Client: A tryptophan sits just before the last residue of my target, Plasmid-related protein. How does my nanobody meet the site around it?

Target: MRKKDHKMALRYDALQDYCDDPARTGDVQVILYAHYWKGFALAVLDGTTEHPVMDDKGRPYRFRTVEMALAELANISYLSDRIIIDRRMWWP

Starting nanobody: QLQLVESGGGLVQAGGSLRLSCTASGSVALMGWFRQGPGKEREFVAVIYTDDGSTYYVDSVKGRFTISRDNAKNTLYLQMNSLKSEDTAVYYCAAVEDEFSLKPYWGKGTRVTVSS

Folding the sequences together gives this model.
């Protein structure tokens, strides 16, 4: 088993409930994984634990642009105001 | 460590065809081809994403090259048709294990020479 295979993915429609859990401390950090052709895959970081965020088909939840990501994520409470963009795959 | 092994390069006449293969030793989220021609920098050729099978190409190869993948064999292919002398290059397989930990892996390359 791989370390990545043990990460608990979150569904996007469950993200608000995850962030609202009173047992959590601190805001949830957003990471956008930039892929030149596919846009931005969403993950959240809670302390040192990273959770990929998935759509209702089990695929990475994506935004076409950073602006779309900001607009949509603005509806979720307790996300950090700072967003990490990982651009290592931003190469044509 | 993910291992990538390319094959299928060779010498081919202009207008001819060649198929490159690349086998990955483990799971991948995406695989692609890059190439480096004589005296040039490495450039993107094509990529396929494993989640939905979507493919993307550099404009200079659209209509001539087809990227595909056999998921059961964990093998990437590049079908190259209507080859031109400017396609002469070392072709490198590239892969990423996970969209959320973007460490690219590279093969050693396979040489393609297109003669007139």
């Amino acid at each position: 088993m791989r370390k990545k295979d043990h990460k608990m993915a979150l569904r996007y429609d469950a993200l608000q409930d995850y962030c609202d859990d009173p047992a959590r401390t601190g805001d949830v950090q957003v990471i956008l994984y930039a892929h030149y052709w596919k846009g931005f895959a969403l993950a959240v970081l809670d302390g040192t634990t990273e959770h990929p965020v998935m759509d209702d088909k089990g695929r990475p939840y994506r935004f076409r642009t950073v602006e779309m990501a900001l607009a949509e994520l603005a509806n979720i409470s307790y996300l950090s105001d700072r967003i990490i963009i990982d651009r290592r795959m931003w190469w044509p | 460590q993910l291992q990538l092994v390319e094959s299928g390069g060779g010498l081919v006449q202009a207008g001819g065809s060649l198929r490159l293969s690349c086998t990955a030793s483990g799971s991948v989220a995406l695989m692609g081809w890059f190439r480096q021609g004589p005296g040039k920098e490495r450039e993107f050729v094509a990529v396929i994403y494993t989640d939905d099978g979507s493919t993307y190409y550099v404009d200079s190869v659209k209509g001539r090259f087809t990227i595909s993948r056999d998921n059961a064999k964990n093998t990437l292919y590049l079908q190259m048709n209507s080859l031109k002398s400017e396609d002469t290059a070392v072709y490198y397989c590239a892969a990423v294990e996970d969209e959320f930990s973007l460490k690219p892996y590279w093969g050693k390359g396979t040489r393609v020479t297109v003669s007139s």

Consultant: That is the target's Trp91, which lies against the binder's Phe34. Both chains are numbered sequentially, without an antibody scheme. All structures and binding effects here are computed predictions, not laboratory measurements.

Client: Take each candidate against the working design, the best so far. What about glutamate in place of the binder's Asp51, aspartate in place of Glu97 and asparagine in place of Glu99?

Consultant: They are predicted to diminish binding, and no reliable pose emerges. Asp51 forms salt bridges with target Lys38 and Arg62, and Glu99 with that same arginine, while Glu97 has no steady partner. Disturbed charge pairing may contribute.

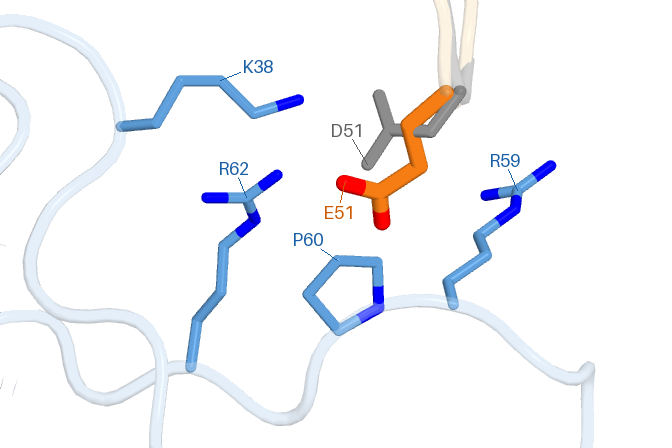
Glutamate in place of Asp51, overlaid on the earlier pose, with the old side chain gray, the new orange, and target residues including Lys38 and Arg62 blue. Throughout, dashed lines are the polar contacts of just the one model drawn; a bond that most other predictions lack is treated as absent in the text.

Client: And phenylalanine in place of both Leu30 and Ser101, with glycine in place of Asp51?

Consultant: Predicted binding is about level, so the starting design stays. Phe30 adds target His35 and Trp37 to leucine's contact with Met89, and Phe101 reaches target Lys4. These additions may offset Asp51's lost salt bridges.

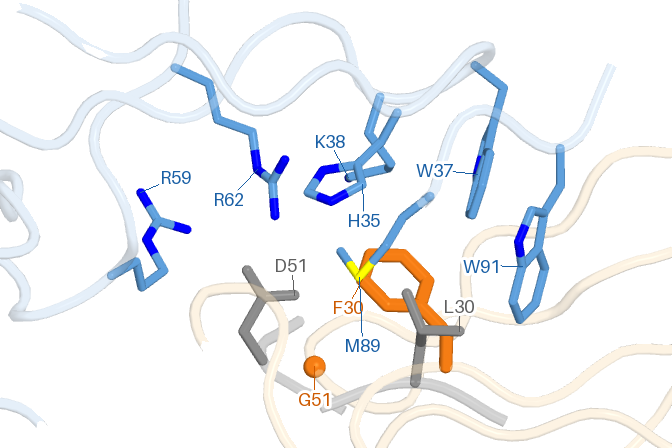
Phenylalanine in place of Leu30 and glycine in place of Asp51, with target Trp37, Lys38 and Met89.

Client: Phenylalanine in place of Lys103?

Consultant: It makes little difference in silico and is not kept. Neither side chain steadily touches the target.

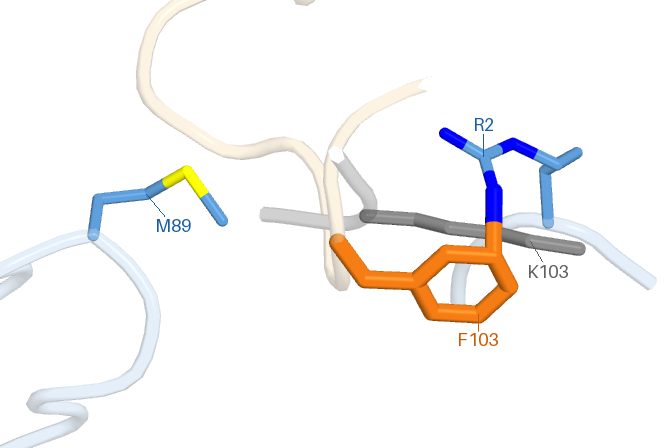
Phenylalanine in place of Lys103, with target Arg2 and Met89.

Client: Tryptophan in place of Asp52, plus leucine in place of Glu99?

Consultant: That is a large predicted loss, with no dependable pose. Hydrophobic side chains cannot replace these acids' salt bridges to target Lys38 and Arg62, though either change could be responsible.

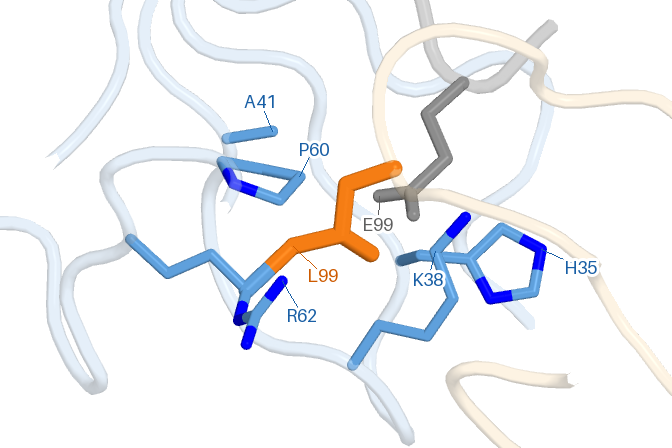
Leucine in place of Glu99, with target His35 and Arg62.

Client: Tryptophan in place of Asp51, with glutamate in place of Ser54?

Consultant: Expected binding is similar, and neither is adopted. Trp51 rests against target Lys38 and Arg62 without aspartate's salt bridges. Glu54 turns serine's hydrogen bond with that lysine into a salt bridge, perhaps compensating.

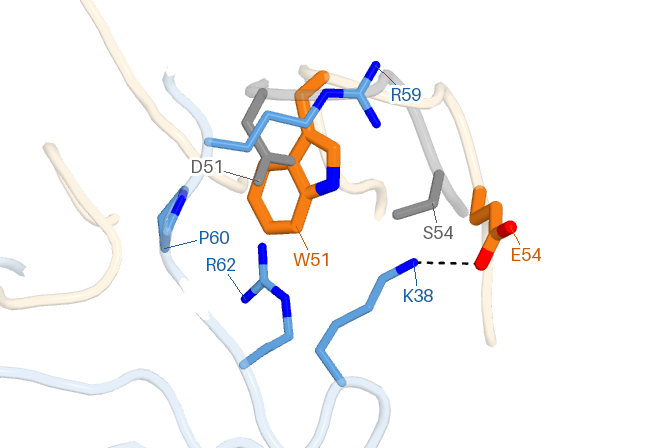
Tryptophan in place of Asp51 and glutamate in place of Ser54, with target Lys38 and Arg62.

Client: What of aspartate in place of Ser54, tryptophan in place of Phe100 and threonine in place of Leu102?

Consultant: This candidate underperforms in silico, and its placement is uncertain. Phe100 nestles among target Tyr33, Ala41, Pro52 and Pro60, where tryptophan may be too bulky. Ser54's bond to target Lys38 and Leu102's packing against target Tyr33, Arg88 and Met89 are also at stake.

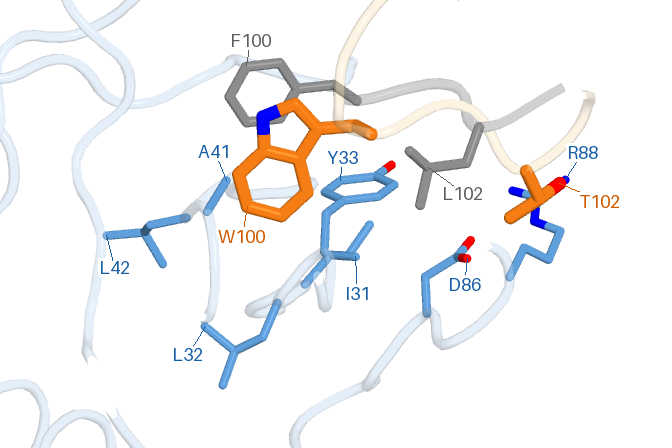
Tryptophan in place of Phe100 and threonine in place of Leu102, overlaid on the earlier pose, with target Tyr33, Ala41 and Arg88.

Client: Serine in place of Asp98?

Consultant: It is predicted to boost binding and enters the working design. Aspartate has no steady partner, whereas serine hydrogen-bonds to target Asp5. Removing a negative charge near that acid plausibly relieves repulsion too.

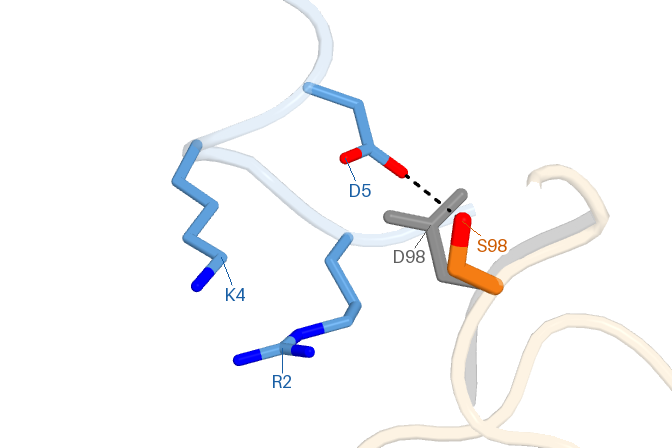
Serine in place of Asp98, with target Arg2 and Asp5.

Client: Proline in place of Leu102?

Consultant: A better predicted binder results, so proline is carried forward. Leucine by now only grazes target Met89, while proline lies against target Tyr33, Arg88 and Met89. Its rigid ring may also steady the loop, although Ser98's hydrogen bond disappears.

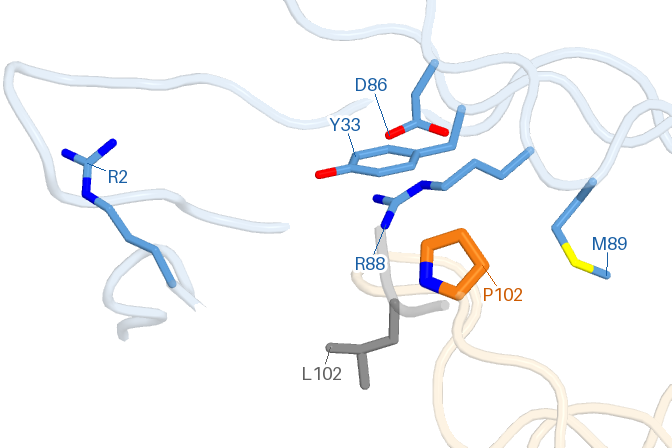
Proline in place of Leu102, with target Tyr33, Arg88 and Met89.

Client: Tryptophan in place of Tyr49?

Consultant: Predicted binding hardly moves, and tyrosine stays. Both rings touch target Lys38, and tryptophan trades a hydrogen bond to target His35 for packing against it.

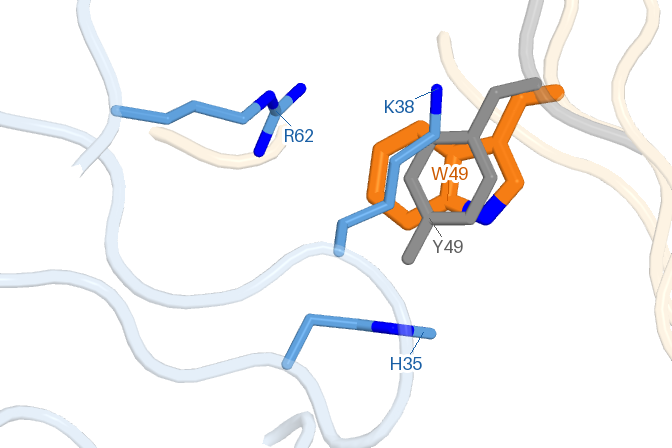
Tryptophan in place of Tyr49, with target His35 and Lys38.

Client: Tyrosine in place of Val47?

Consultant: It roughly ties in silico, so valine remains. Tyrosine keeps the contact with target Trp37 and adds Trp91, so extra contact does not necessarily help.

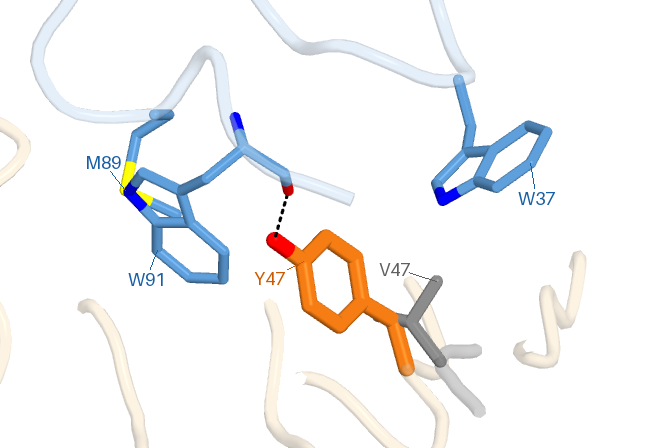
Tyrosine in place of Val47, with target Trp37 and Trp91.

Client: How about alanine in place of Tyr56, arginine in place of Glu99 and asparagine in place of Pro102?

Consultant: This is expected to be a much weaker binder, with no convincing pose. It removes Tyr56's ring from target Trp37 and Lys38, gives up proline's packing and puts a positive charge by target Arg62. Any of these could hurt.

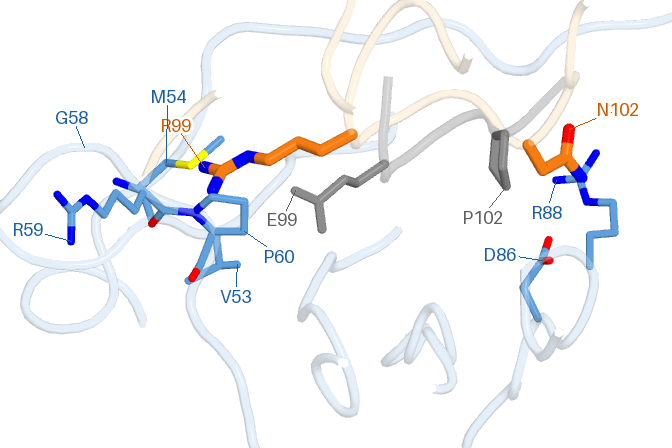
Arginine in place of Glu99 and asparagine in place of Pro102, overlaid on the earlier pose, with target Pro60 and Arg88.

Client: Methionine in place of Phe100?

Consultant: That gives a poorer predicted binder. Methionine occupies the same pocket but loses target Met54 and Pro60, along with the backbone hydrogen bond to target Tyr33. A flexible chain probably fills this space less well than a flat ring.

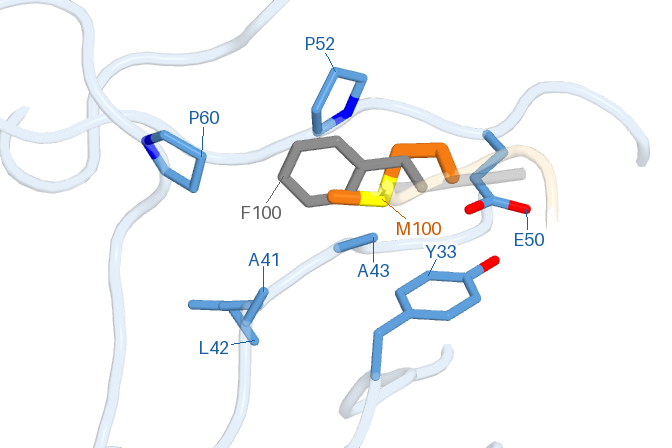
Methionine in place of Phe100, with target Tyr33, Pro52 and Pro60.

Client: Glycine in place of Asp52, with tyrosine in place of Phe100?

Consultant: The pair is predicted to diminish binding. Tyrosine keeps the pocket contacts and adds a hydrogen bond to target Val53's backbone. However, Asp52's salt bridge to target Lys38 vanishes, as do Asp51's bridges. Lost charge pairing or a poorly accommodated hydroxyl could explain it.

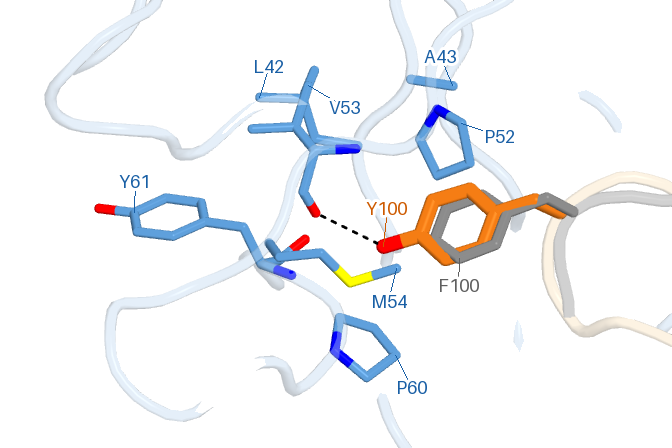
Tyrosine in place of Phe100, with target Pro52 and Val53.

Client: Tyrosine in place of Glu99?

Consultant: Computed binding is much the same, so it is not adopted. The backbone hydrogen bond to target His35 persists, while packing and a hydrogen bond replace the salt bridge to target Arg62. Negative charge seems optional here.

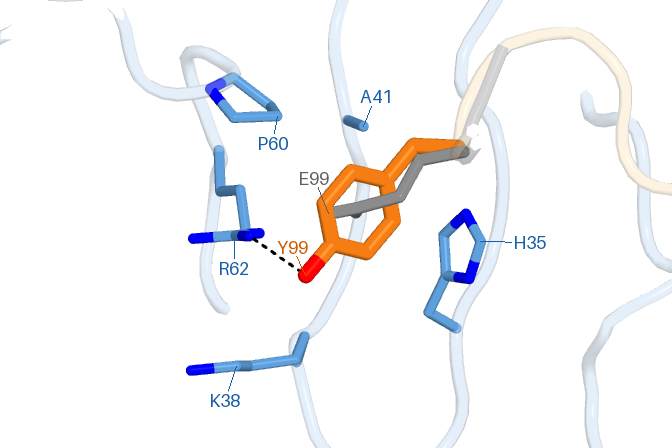
Tyrosine in place of Glu99, with target His35 and Arg62.

Client: Methionine in place of Tyr56?

Consultant: It underperforms in silico. Tyrosine spans target Trp37 and Lys38, but methionine touches only the tryptophan, suggesting that the broad ring matters.

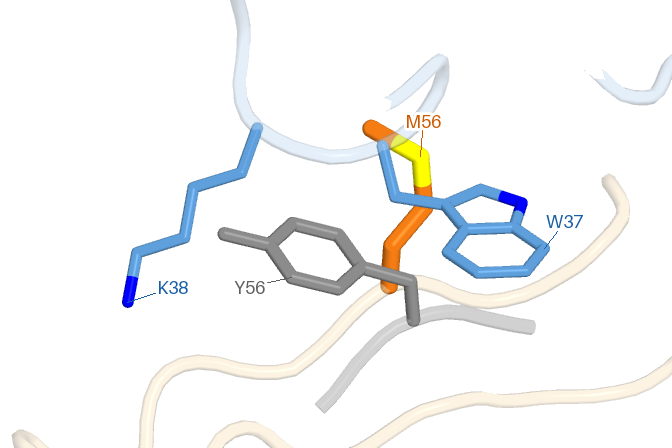
Methionine in place of Tyr56, with target Trp37 and Lys38.

Client: Glutamate in place of Pro102?

Consultant: The predicted loss is large, leaving no trustworthy pose. Proline's snug position against target Tyr33, Arg88 and Met89 may be a costly place to bury a charge, despite the arginine.

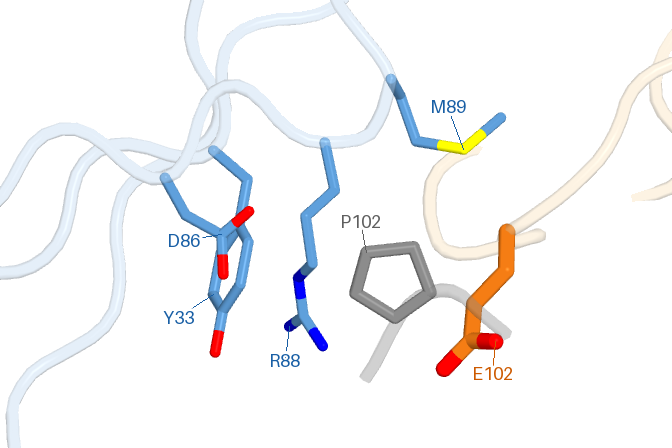
Glutamate in place of Pro102, with target Tyr33, Asp86 and Arg88.

Client: Isoleucine in place of Leu30, and aspartate in place of Glu99?

Consultant: Together they bring a predicted gain, and both are kept. Asp99 retains glutamate's contacts and adds target Pro60, while Ile30 only brushes target His35 and leucine's partner, Met89. Binder Ser98 regains target Asp5 and meets Arg2. The loop may sit better, but neither change can be credited alone.

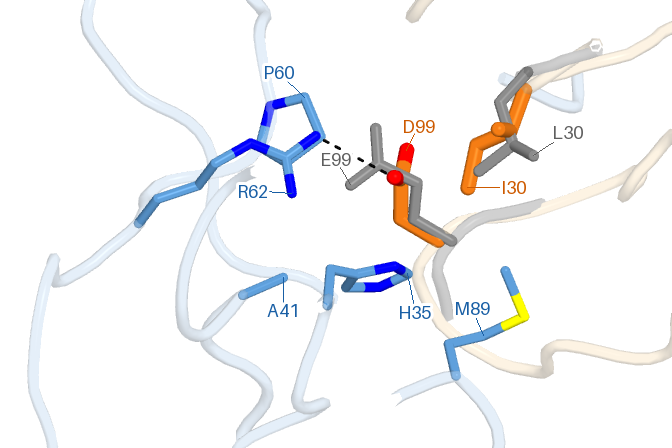
Aspartate in place of Glu99 and isoleucine in place of Leu30, with target His35, Arg62 and Met89.

Client: Alanine in place of Val96, phenylalanine in place of Asp99 and serine in place of Pro102?

Consultant: This candidate outperforms in silico and becomes the working design. Phe99 gives up the salt bridge, keeps target His35 and Pro60, and reaches Met1. Ala96 touches target Met89 as valine does, while Ser102 loses most of proline's packing. Binder Ile30 now settles against target His35, Met89 and Trp91. The added packing may outweigh the losses, though the changes cannot be separated.

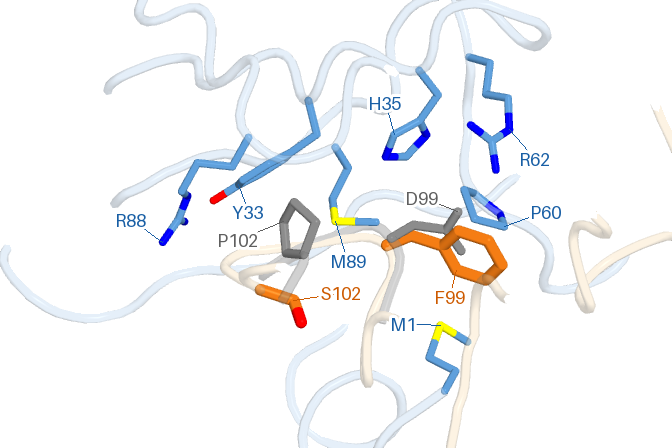
Phenylalanine in place of Asp99 and serine in place of Pro102, with target Met1, His35 and Arg88.

Client: Arginine in place of Tyr49?

Consultant: It is predicted to diminish binding sharply, and no credible pose remains. Tyrosine lies against target His35, Trp37 and Lys38, so arginine probably sacrifices ring packing while repelling the lysine.

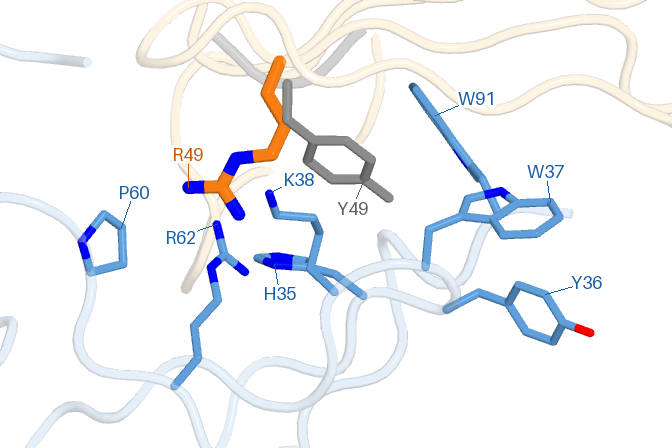
Arginine in place of Tyr49, overlaid on the earlier pose, with target His35, Trp37 and Lys38.

Client: Which design comes out best overall?

Consultant: The one carrying Ile30, Ala96, Ser98, Phe99 and Ser102, which is expected to be a far stronger binder than the start: QLQLVESGGGLVQAGGSLRLSCTASGSVAIMGWFRQGPGKEREFVAVIYTDDGSTYYVDSVKGRFTISRDNAKNTLYLQMNSLKSEDTAVYYCAAAESFFSSKPYWGKGTRVTVSS

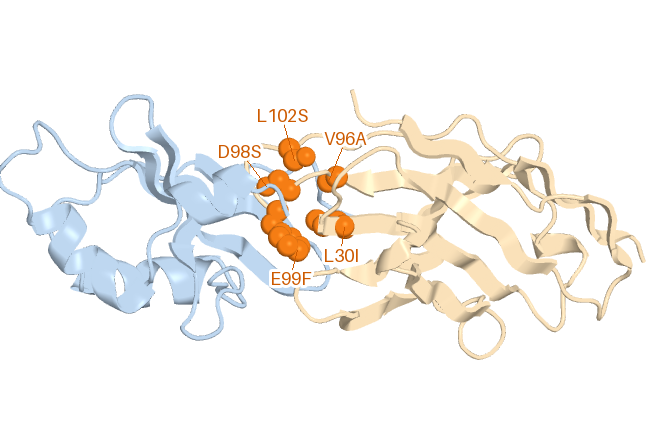
The final complex, with the target pale blue, the binder pale orange and side chains differing from the start as orange spheres.

Client: So what does this target want from a binder?

Consultant: The predictions favor aromatic rings: binder Phe100 in the pocket formed by target Tyr33, Ala41, Pro52 and Pro60, and binder Tyr49 and Tyr56 against target Trp37 and Lys38. Tryptophan is tolerated at 49. They also favor keeping acidic partners for target Lys38 and Arg62. Binder Asp51 appears replaceable, while both candidates lacking Asp52 fare worse, though each carries another change.

Nonpolar binder residues at 30, 34 and 96 cover target Met89 and Trp91. In the binder's long loop, serine is preferred to aspartate at 98, and 99 accepts an acid or an aromatic ring, with its backbone bonded to target His35. At 102, proline helps by itself, while serine is supported only in combination.

The predictions argue against arginine at binder position 49, glutamate at 102, and methionine in place of the rings at 56 and 100.